User: The target is a cupin domain-containing protein.

Target sequence: MFLKILEKLGKKRIVLDRGPSHPRYDLAKPWMNRYYLLFRNRPKWFPFNILIHEMLDDDHGDGVHNHMCPYITIILRGGYWETTKDGKFWRKPGYIGFRSANAYHRVDLEKGTNPLTIFIPGPFGLRKEPRAKYSFKFNNE

Starting minibinder: SSWIARLPEDFRQKADALVNAYFDGKITEDQARRAVNALAKAYGIKGFDFDEFDLDQEDQQLR

Folding the sequences together gives this model.
């Protein structure tokens, strides 16, 4: 009900599983519904936004990624598997996570479930590591 | 969103790099906006909307 009101107000974006620069953008499909509680288009100098994410599918590929900003995530409904440098964890409703921009993870869903989260991205410009990695094991350089 | 998919692939790749340089704090937002707008003009892209392109790139990095 509340999410449908946000959609009618133009505050929903369907995020695809790949961006327009991907070689197979013609195969892009819905990956997540994002709802904007604060800014539809955040000024980059403003230190945070407030989003709702309705997750539709696993993170793409086999790798892990970090983010352009630090963030807080709060699980409202459902749950998901989060793989971090410390292992793979089931995150359930009520989970509150705080991550730096450099922290790597991936999210995988239980089949047939669509977790709902509050996502609070913080300031830009704090990422110093490459966006994506294929493995957490980098000790063998 | 579909209008971004119609842009030339090499333009998108170059514009992606500039926006991510801004997200990573290597250049300012004004520098990225000016550079991407200049690139769009050189490619003959009419009605280019930097804010929608920037938002689409943000979409790929936030979950």

All structures and effects here are computed predictions, and real binding may differ. What does the binder change D56->A do?

Model: D56->A is expected to hurt. In the starting binder, D56 sits in helix 3 and rests against target P20. With alanine there, the candidate has no reliably predicted placement, so its contacts cannot be compared. The aspartate may help seat the helix against this target loop. The starting binder remains the parent sequence, the best so far and the basis for the next candidate.

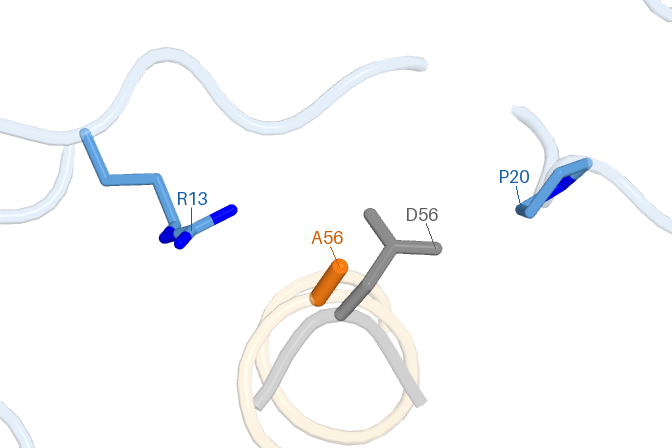
D56->A is overlaid on the parent's pose near target R13 and P20, with the old side chain gray, the new one orange and target residues blue. Each close-up shows one of several predicted models, with close polar atoms joined by dashes; the text goes by what most predictions agree on, which may be fewer bonds.

User: What about D54->K, also in helix 3?

Model: This change is expected to help. D54 forms a salt bridge with target K44, whereas the lysine only grazes target N41. Further along the binder, D59 gains a backbone hydrogen bond to target R34, L62 settles against that same arginine, and R63 bonds to the backbone of target W31. The benefit may therefore come from a better-seated C-terminal tail. K54 joins the parent sequence.

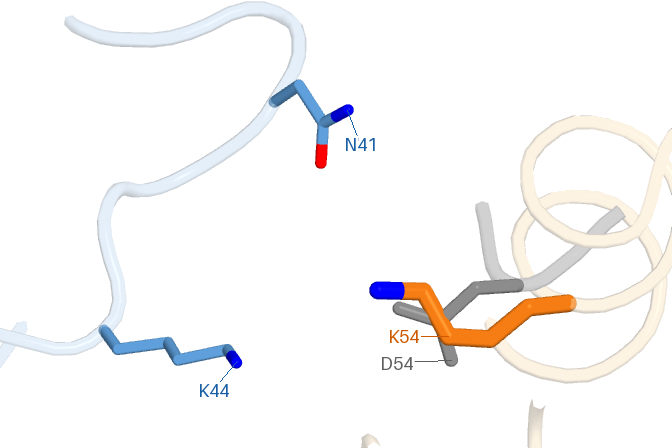
D54->K is shown with target N41 and K44.

User: How does E9->L in helix 1 fare?

Model: It is expected to help, and L9 is carried forward. Both side chains lie against target P23, but a nonpolar leucine is plausibly a better partner for a proline ring than a charged glutamate. Binder Q13 also gains a hydrogen bond to the backbone of target S21.

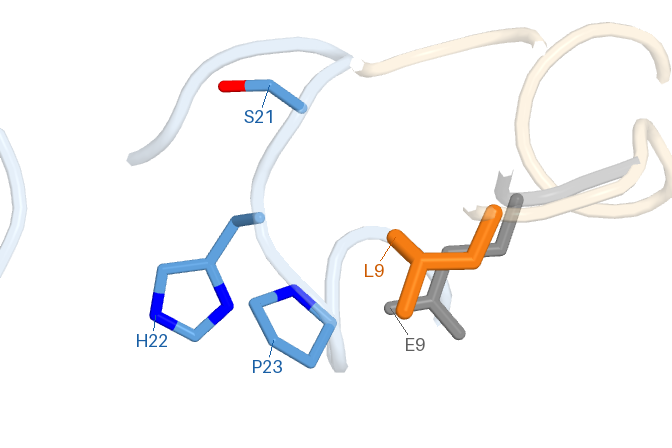
E9->L appears beside target S21, H22 and P23.

User: And L62->A, in the tail?

Model: Little difference is expected, so the parent sequence keeps L62. Alanine gives up the leucine's packing against target R34, M68, F119 and P121 but retains the backbone hydrogen bond to R34. Contacts also shift around helix 1, where binder N20 and Y22 find new partners and D24 loses its salt bridge. The contacts do not clearly explain why losing so much packing is tolerated.

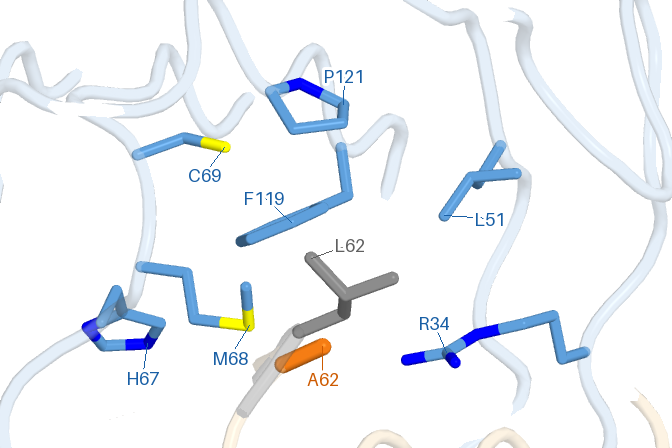
L62->A is shown among target R34, L51, M68, F119 and P121.

User: What happens with L62->F + R63->H?

Model: The pair is expected to hurt badly. F62 keeps the leucine's contacts and also reaches target L51 and C69. At the binder's last position, R63 lies against target W31, M32 and M55, bonds to the backbones of target W31 and D57, and forms a salt bridge with target D59. Histidine loses that bridge and instead hydrogen-bonds through its side chain to target H65, H67 and H105. The new contacts apparently do not compensate, though this candidate cannot separate the two changes.

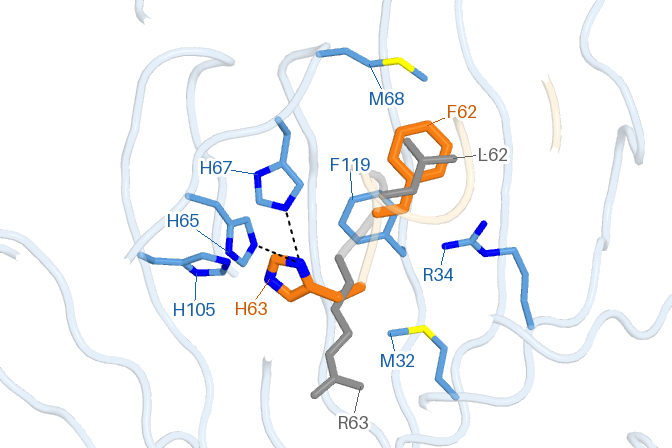
L62->F + R63->H is drawn with target M32, R34, H65, H67, H105 and F119.

User: What of G25->A + L55->V?

Model: Together they are expected to hurt. Binder position 25, in a loop, only brushes target G125 either way, while V55 in helix 3 makes fuller contact with target R13 than leucine does. The contacts offer no clear cause. Valine's weaker preference for helices, or the loss of a flexible loop glycine, could be responsible.

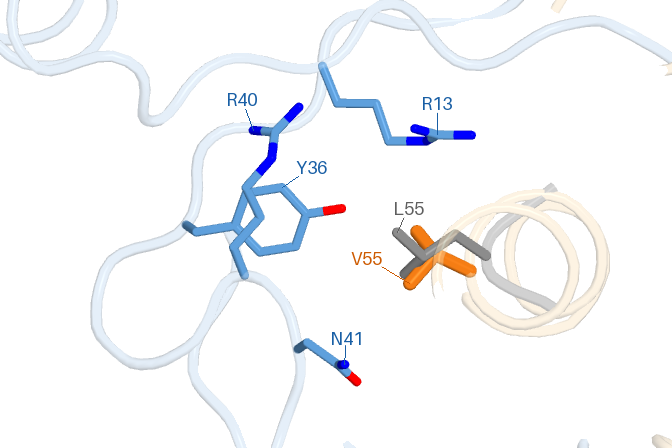
L55->V is shown near target R13, Y36, R40 and N41.

User: And S1->Y, at the N-terminus?

Model: That change is expected to hurt. The backbone of S1 hydrogen-bonds to target Y25. Tyrosine instead lies against target R13 and L16 and bonds to the backbone of target I14. Drawing the binder's end to this other patch may cost more than the added contact returns.

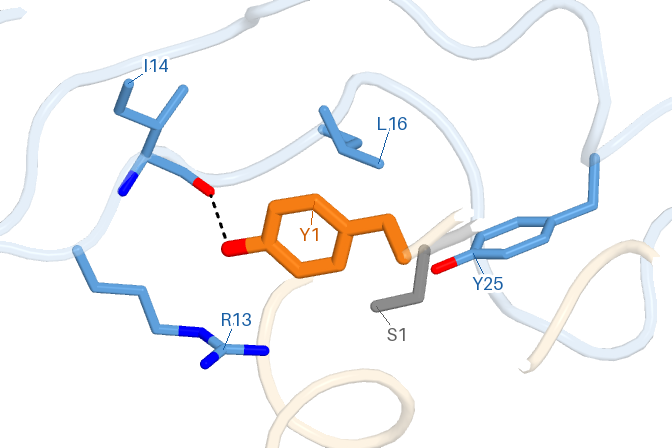
S1->Y appears with target R13, I14, L16 and Y25.

User: What does R63->H do alone?

Model: On its own it is expected to hurt. Histidine stays against target W31 and M32 and bonds to target H65, but the links to target M55, D57 and D59 disappear. A shorter, mostly neutral side chain probably cannot serve that acidic loop. The setback is smaller than with L62->F + R63->H, suggesting that F62 adds a cost, at least alongside histidine.

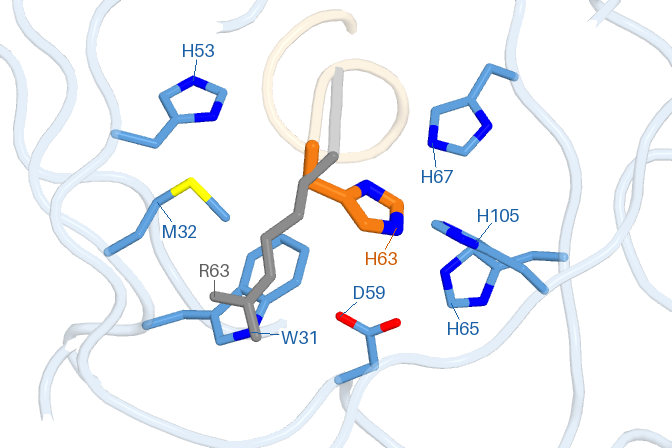
R63->H is shown among target W31, M32, D59, H65 and H67.

User: How about R63->M?

Model: Methionine is also expected to hurt. It fits against target V15, W31 and M32, much as the hydrocarbon stem of an arginine might. It has no charged tip, however, and loses the salt bridge to target D59 and the bonds to the backbones of target W31 and D57. Packing alone seems insufficient here.

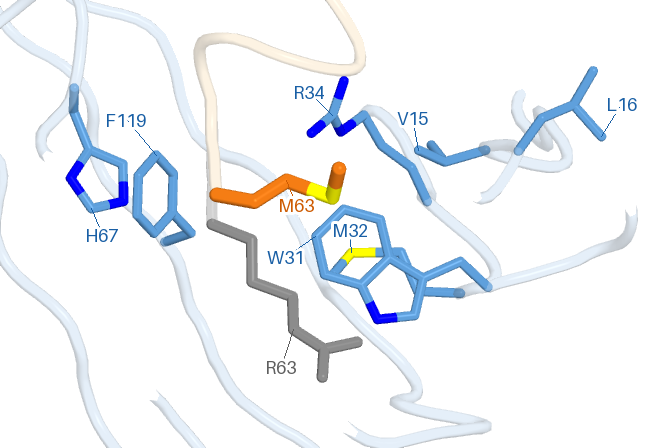
R63->M is drawn beside target V15, W31, M32 and H67.

User: What is the outlook for D16->A + D59->W in the binder?

Model: This candidate is expected to help, and it becomes the parent sequence. In the tail, binder D59 forms salt bridges with target R13 and R34. Tryptophan trades these for broad contact with target D17, R18, G19 and W31 and a hydrogen bond to the backbone of target L16, while keeping the backbone bond to R34. In helix 1, A16 has only faint contact with target S21, where the aspartate rested. The large ring filling space along the target loop is a plausible source of the gain, but neither change is tested alone.

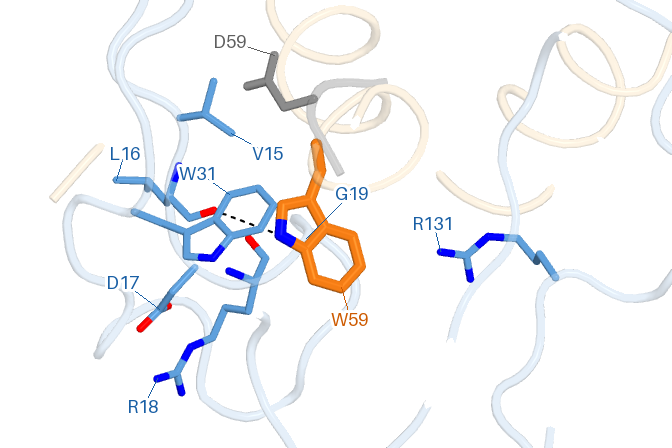
D59->W is shown with target L16, D17, R18, G19 and W31.

User: What about D24->W + L62->Y?

Model: These are expected to hurt severely. In the parent sequence, D24 pairs with target R127, and L62 sits against target R34 and the nonpolar L51, M68, F119 and P121. The candidate has no dependable predicted pose. Losing the salt bridge, or pushing a larger ring with a hydroxyl into that nonpolar patch, could each contribute.

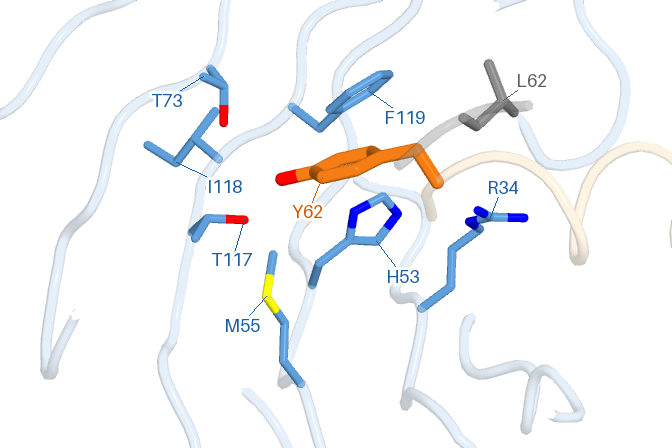
L62->Y is overlaid on the parent's pose near target R34, H53, M55 and F119.

User: And Q60->W + R63->L?

Model: The combination is expected to hurt a great deal. Q60 touches target W31 and hydrogen-bonds to target H65, whereas W60 lies against target R131. L63 abandons the arginine's site for target F119 and P121, and binder W59 loses its bond to target L16. The tail appears to rearrange once both polar side chains are gone, though the blame cannot be divided.

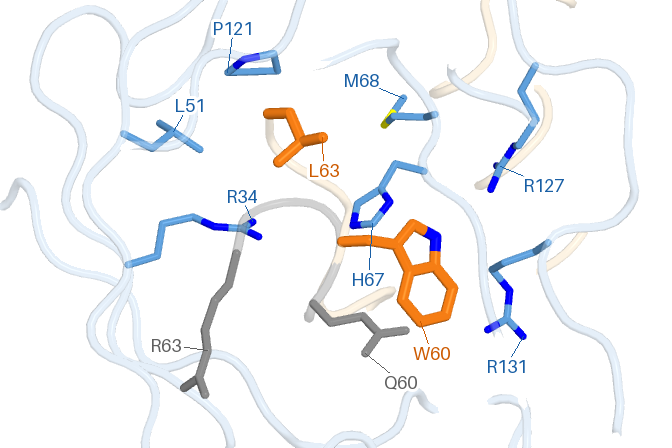
Q60->W + R63->L is shown near target M68, P121 and R131, with the parent binder overlaid on the new pose.

User: What does D24->P do?

Model: It is expected to hurt sharply. The salt bridge to target R127 vanishes, and proline merely skims target G125. Binder E58, W59 and Q60 also lose polar contacts. Proline lacks a backbone amide hydrogen and may distort the end of helix 1, so the damage need not come from the lost charge alone.

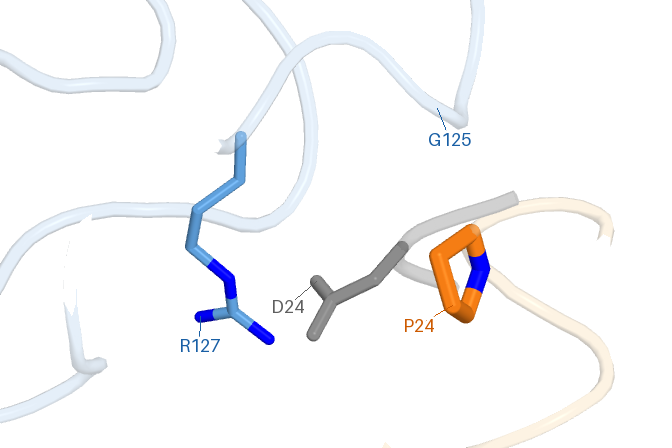
D24->P appears beside target G125 and R127.

User: How does D30->P + L55->M compare?

Model: It is expected to be about neutral, leaving the parent sequence as it is. In helix 2, P30 gives up the aspartate's salt bridge to target K44. M55 keeps the leucine's contact with target R13 but not R40, and binder D51 gains a hydrogen bond to target N41. As with D54->K, a bridge to target K44 looks dispensable.

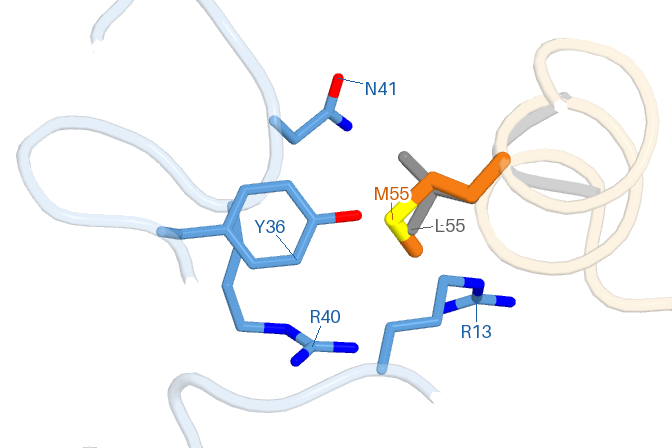
L55->M is drawn with target R13, Y36, R40 and N41.

User: What follows from L9->Q + F23->Q, both in helix 1?

Model: This pair is expected to hurt greatly. L9 rests on target P23, while F23 lies against target M68 and shares a backbone hydrogen bond with target G125. In the candidate, the binder sits differently: Q9 has no consistent partner, and Q23 bonds to target R131 and A132. Nonpolar contacts at one or both ends of the helix probably help set its orientation.

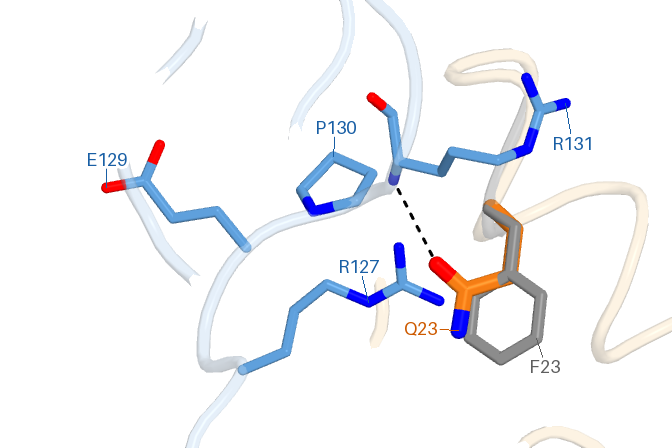
F23->Q is shown near target R127, E129, P130 and R131, with the parent binder overlaid on the new pose.

User: And L55->D + Q61->N?

Model: They are expected to hurt substantially. D55 stays against target R13 and forms a salt bridge with target R40, but binder E52 loses its bridges to both arginines, perhaps because the neighboring acids compete. The shorter N61 still touches target M68 and bonds to target R127, yet loses the backbone pairing with M68. Either change could account for the result.

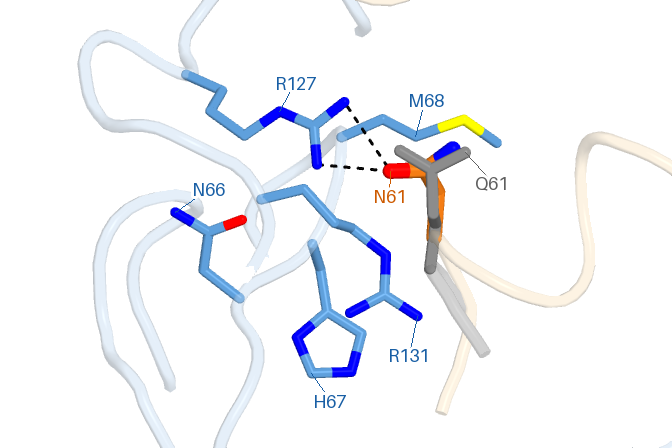
Q61->N appears with target H67, M68, R127 and R131.

User: What about F23->Y?

Model: No appreciable effect is expected, and F23 stays. Tyrosine preserves the contact with target M68 and the backbone bond to target G125, and adds contact with target F124. Binder W59 and Q61 each exchange some contacts for others. The position seems to accept either aromatic ring.

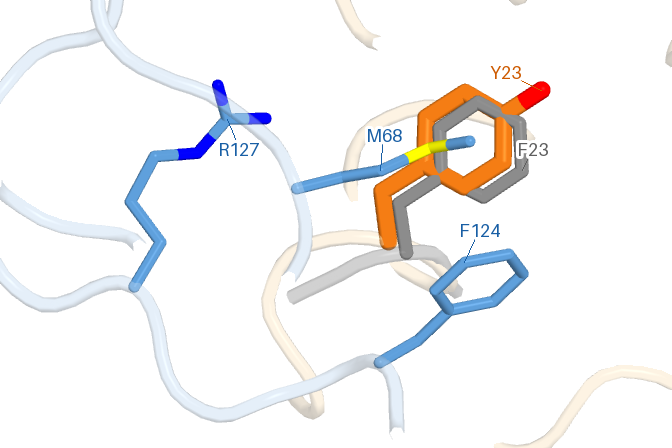
F23->Y is shown beside target M68, F124 and R127.

User: How does A5->G fare?

Model: It is expected to make little difference, so the parent sequence keeps alanine. A5, in the binder's opening loop, touches target Y25 and D26, while glycine retains only a glancing contact with Y25. This small patch apparently contributes little.

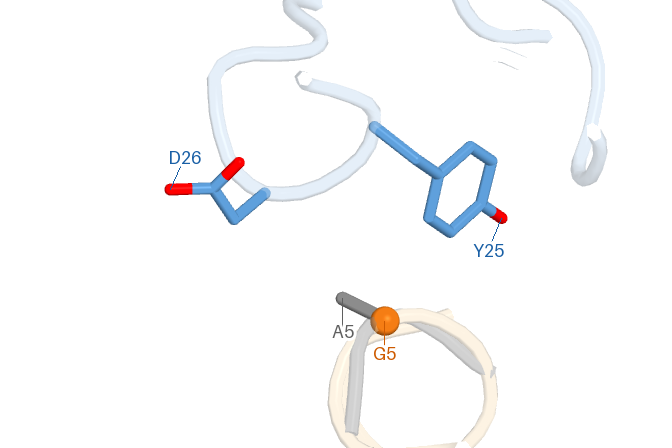
A5->G is drawn with target Y25 and D26.

User: And R63->E?

Model: Reversing the charge is expected to hurt. Glutamate keeps none of the arginine's packing or polar bonds and finds no stable partner, while binder L55, E58 and W59 also lose contacts. Repulsion from target D57 and D59 is a reasonable explanation, and histidine and methionine likewise fail to replace arginine here.

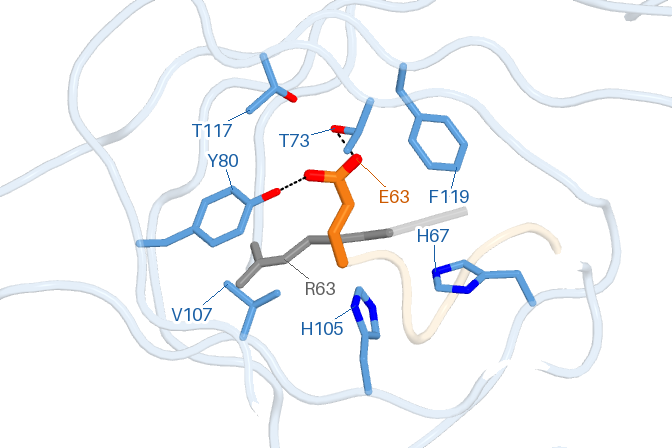
R63->E is shown among target H67, Y80, H105, V107 and F119.

User: Which candidate ranks best overall, and what does this target want from a binder?

Model: The best carries E9->L + D16->A + D54->K + D59->W. It is predicted to be far better than the start, with a confidently modelled interface.

Final sequence: SSWIARLPLDFRQKAAALVNAYFDGKITEDQARRAVNALAKAYGIKGFDFDEFKLDQEWQQLR

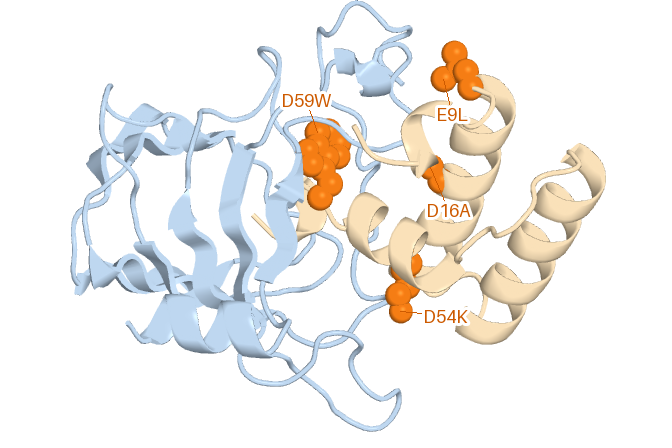
The whole complex is shown with the target pale blue, the binder pale orange and the side chains that differ from the start as orange spheres.

The predictions favor a binder anchored by its C-terminal tail and supported by helices 1 and 3. At position 63 they prefer arginine, whose stem lies along target W31, M32 and M55 while its tip reaches target D57 and D59. Tryptophan at binder position 59, judged together with A16, covers the target's D17 to G19 loop. Glutamines at 60 and 61 supply hydrogen bonds, though neither is tested alone. Position 62 takes leucine or alanine, whereas both candidates with an aromatic ring there, each carrying another change, fare much worse.

In the binder's helices, the predictions favor leucine at 9 against target P23, an aromatic ring at 23 against target M68, and aspartate over proline at 24, facing target R127. They also prefer lysine to aspartate at 54 and aspartate to alanine at 56. Positions 5 and 30 appear more forgiving.

They argue against histidine, methionine or glutamate at 63, tyrosine at 1, making 9 and 23 polar together, and the pairs G25->A + L55->V, L55->D + Q61->N and Q60->W + R63->L. Extra contacts and salt bridges are not reliably an advantage, so each is best judged by what happens to the rest of the modelled interface.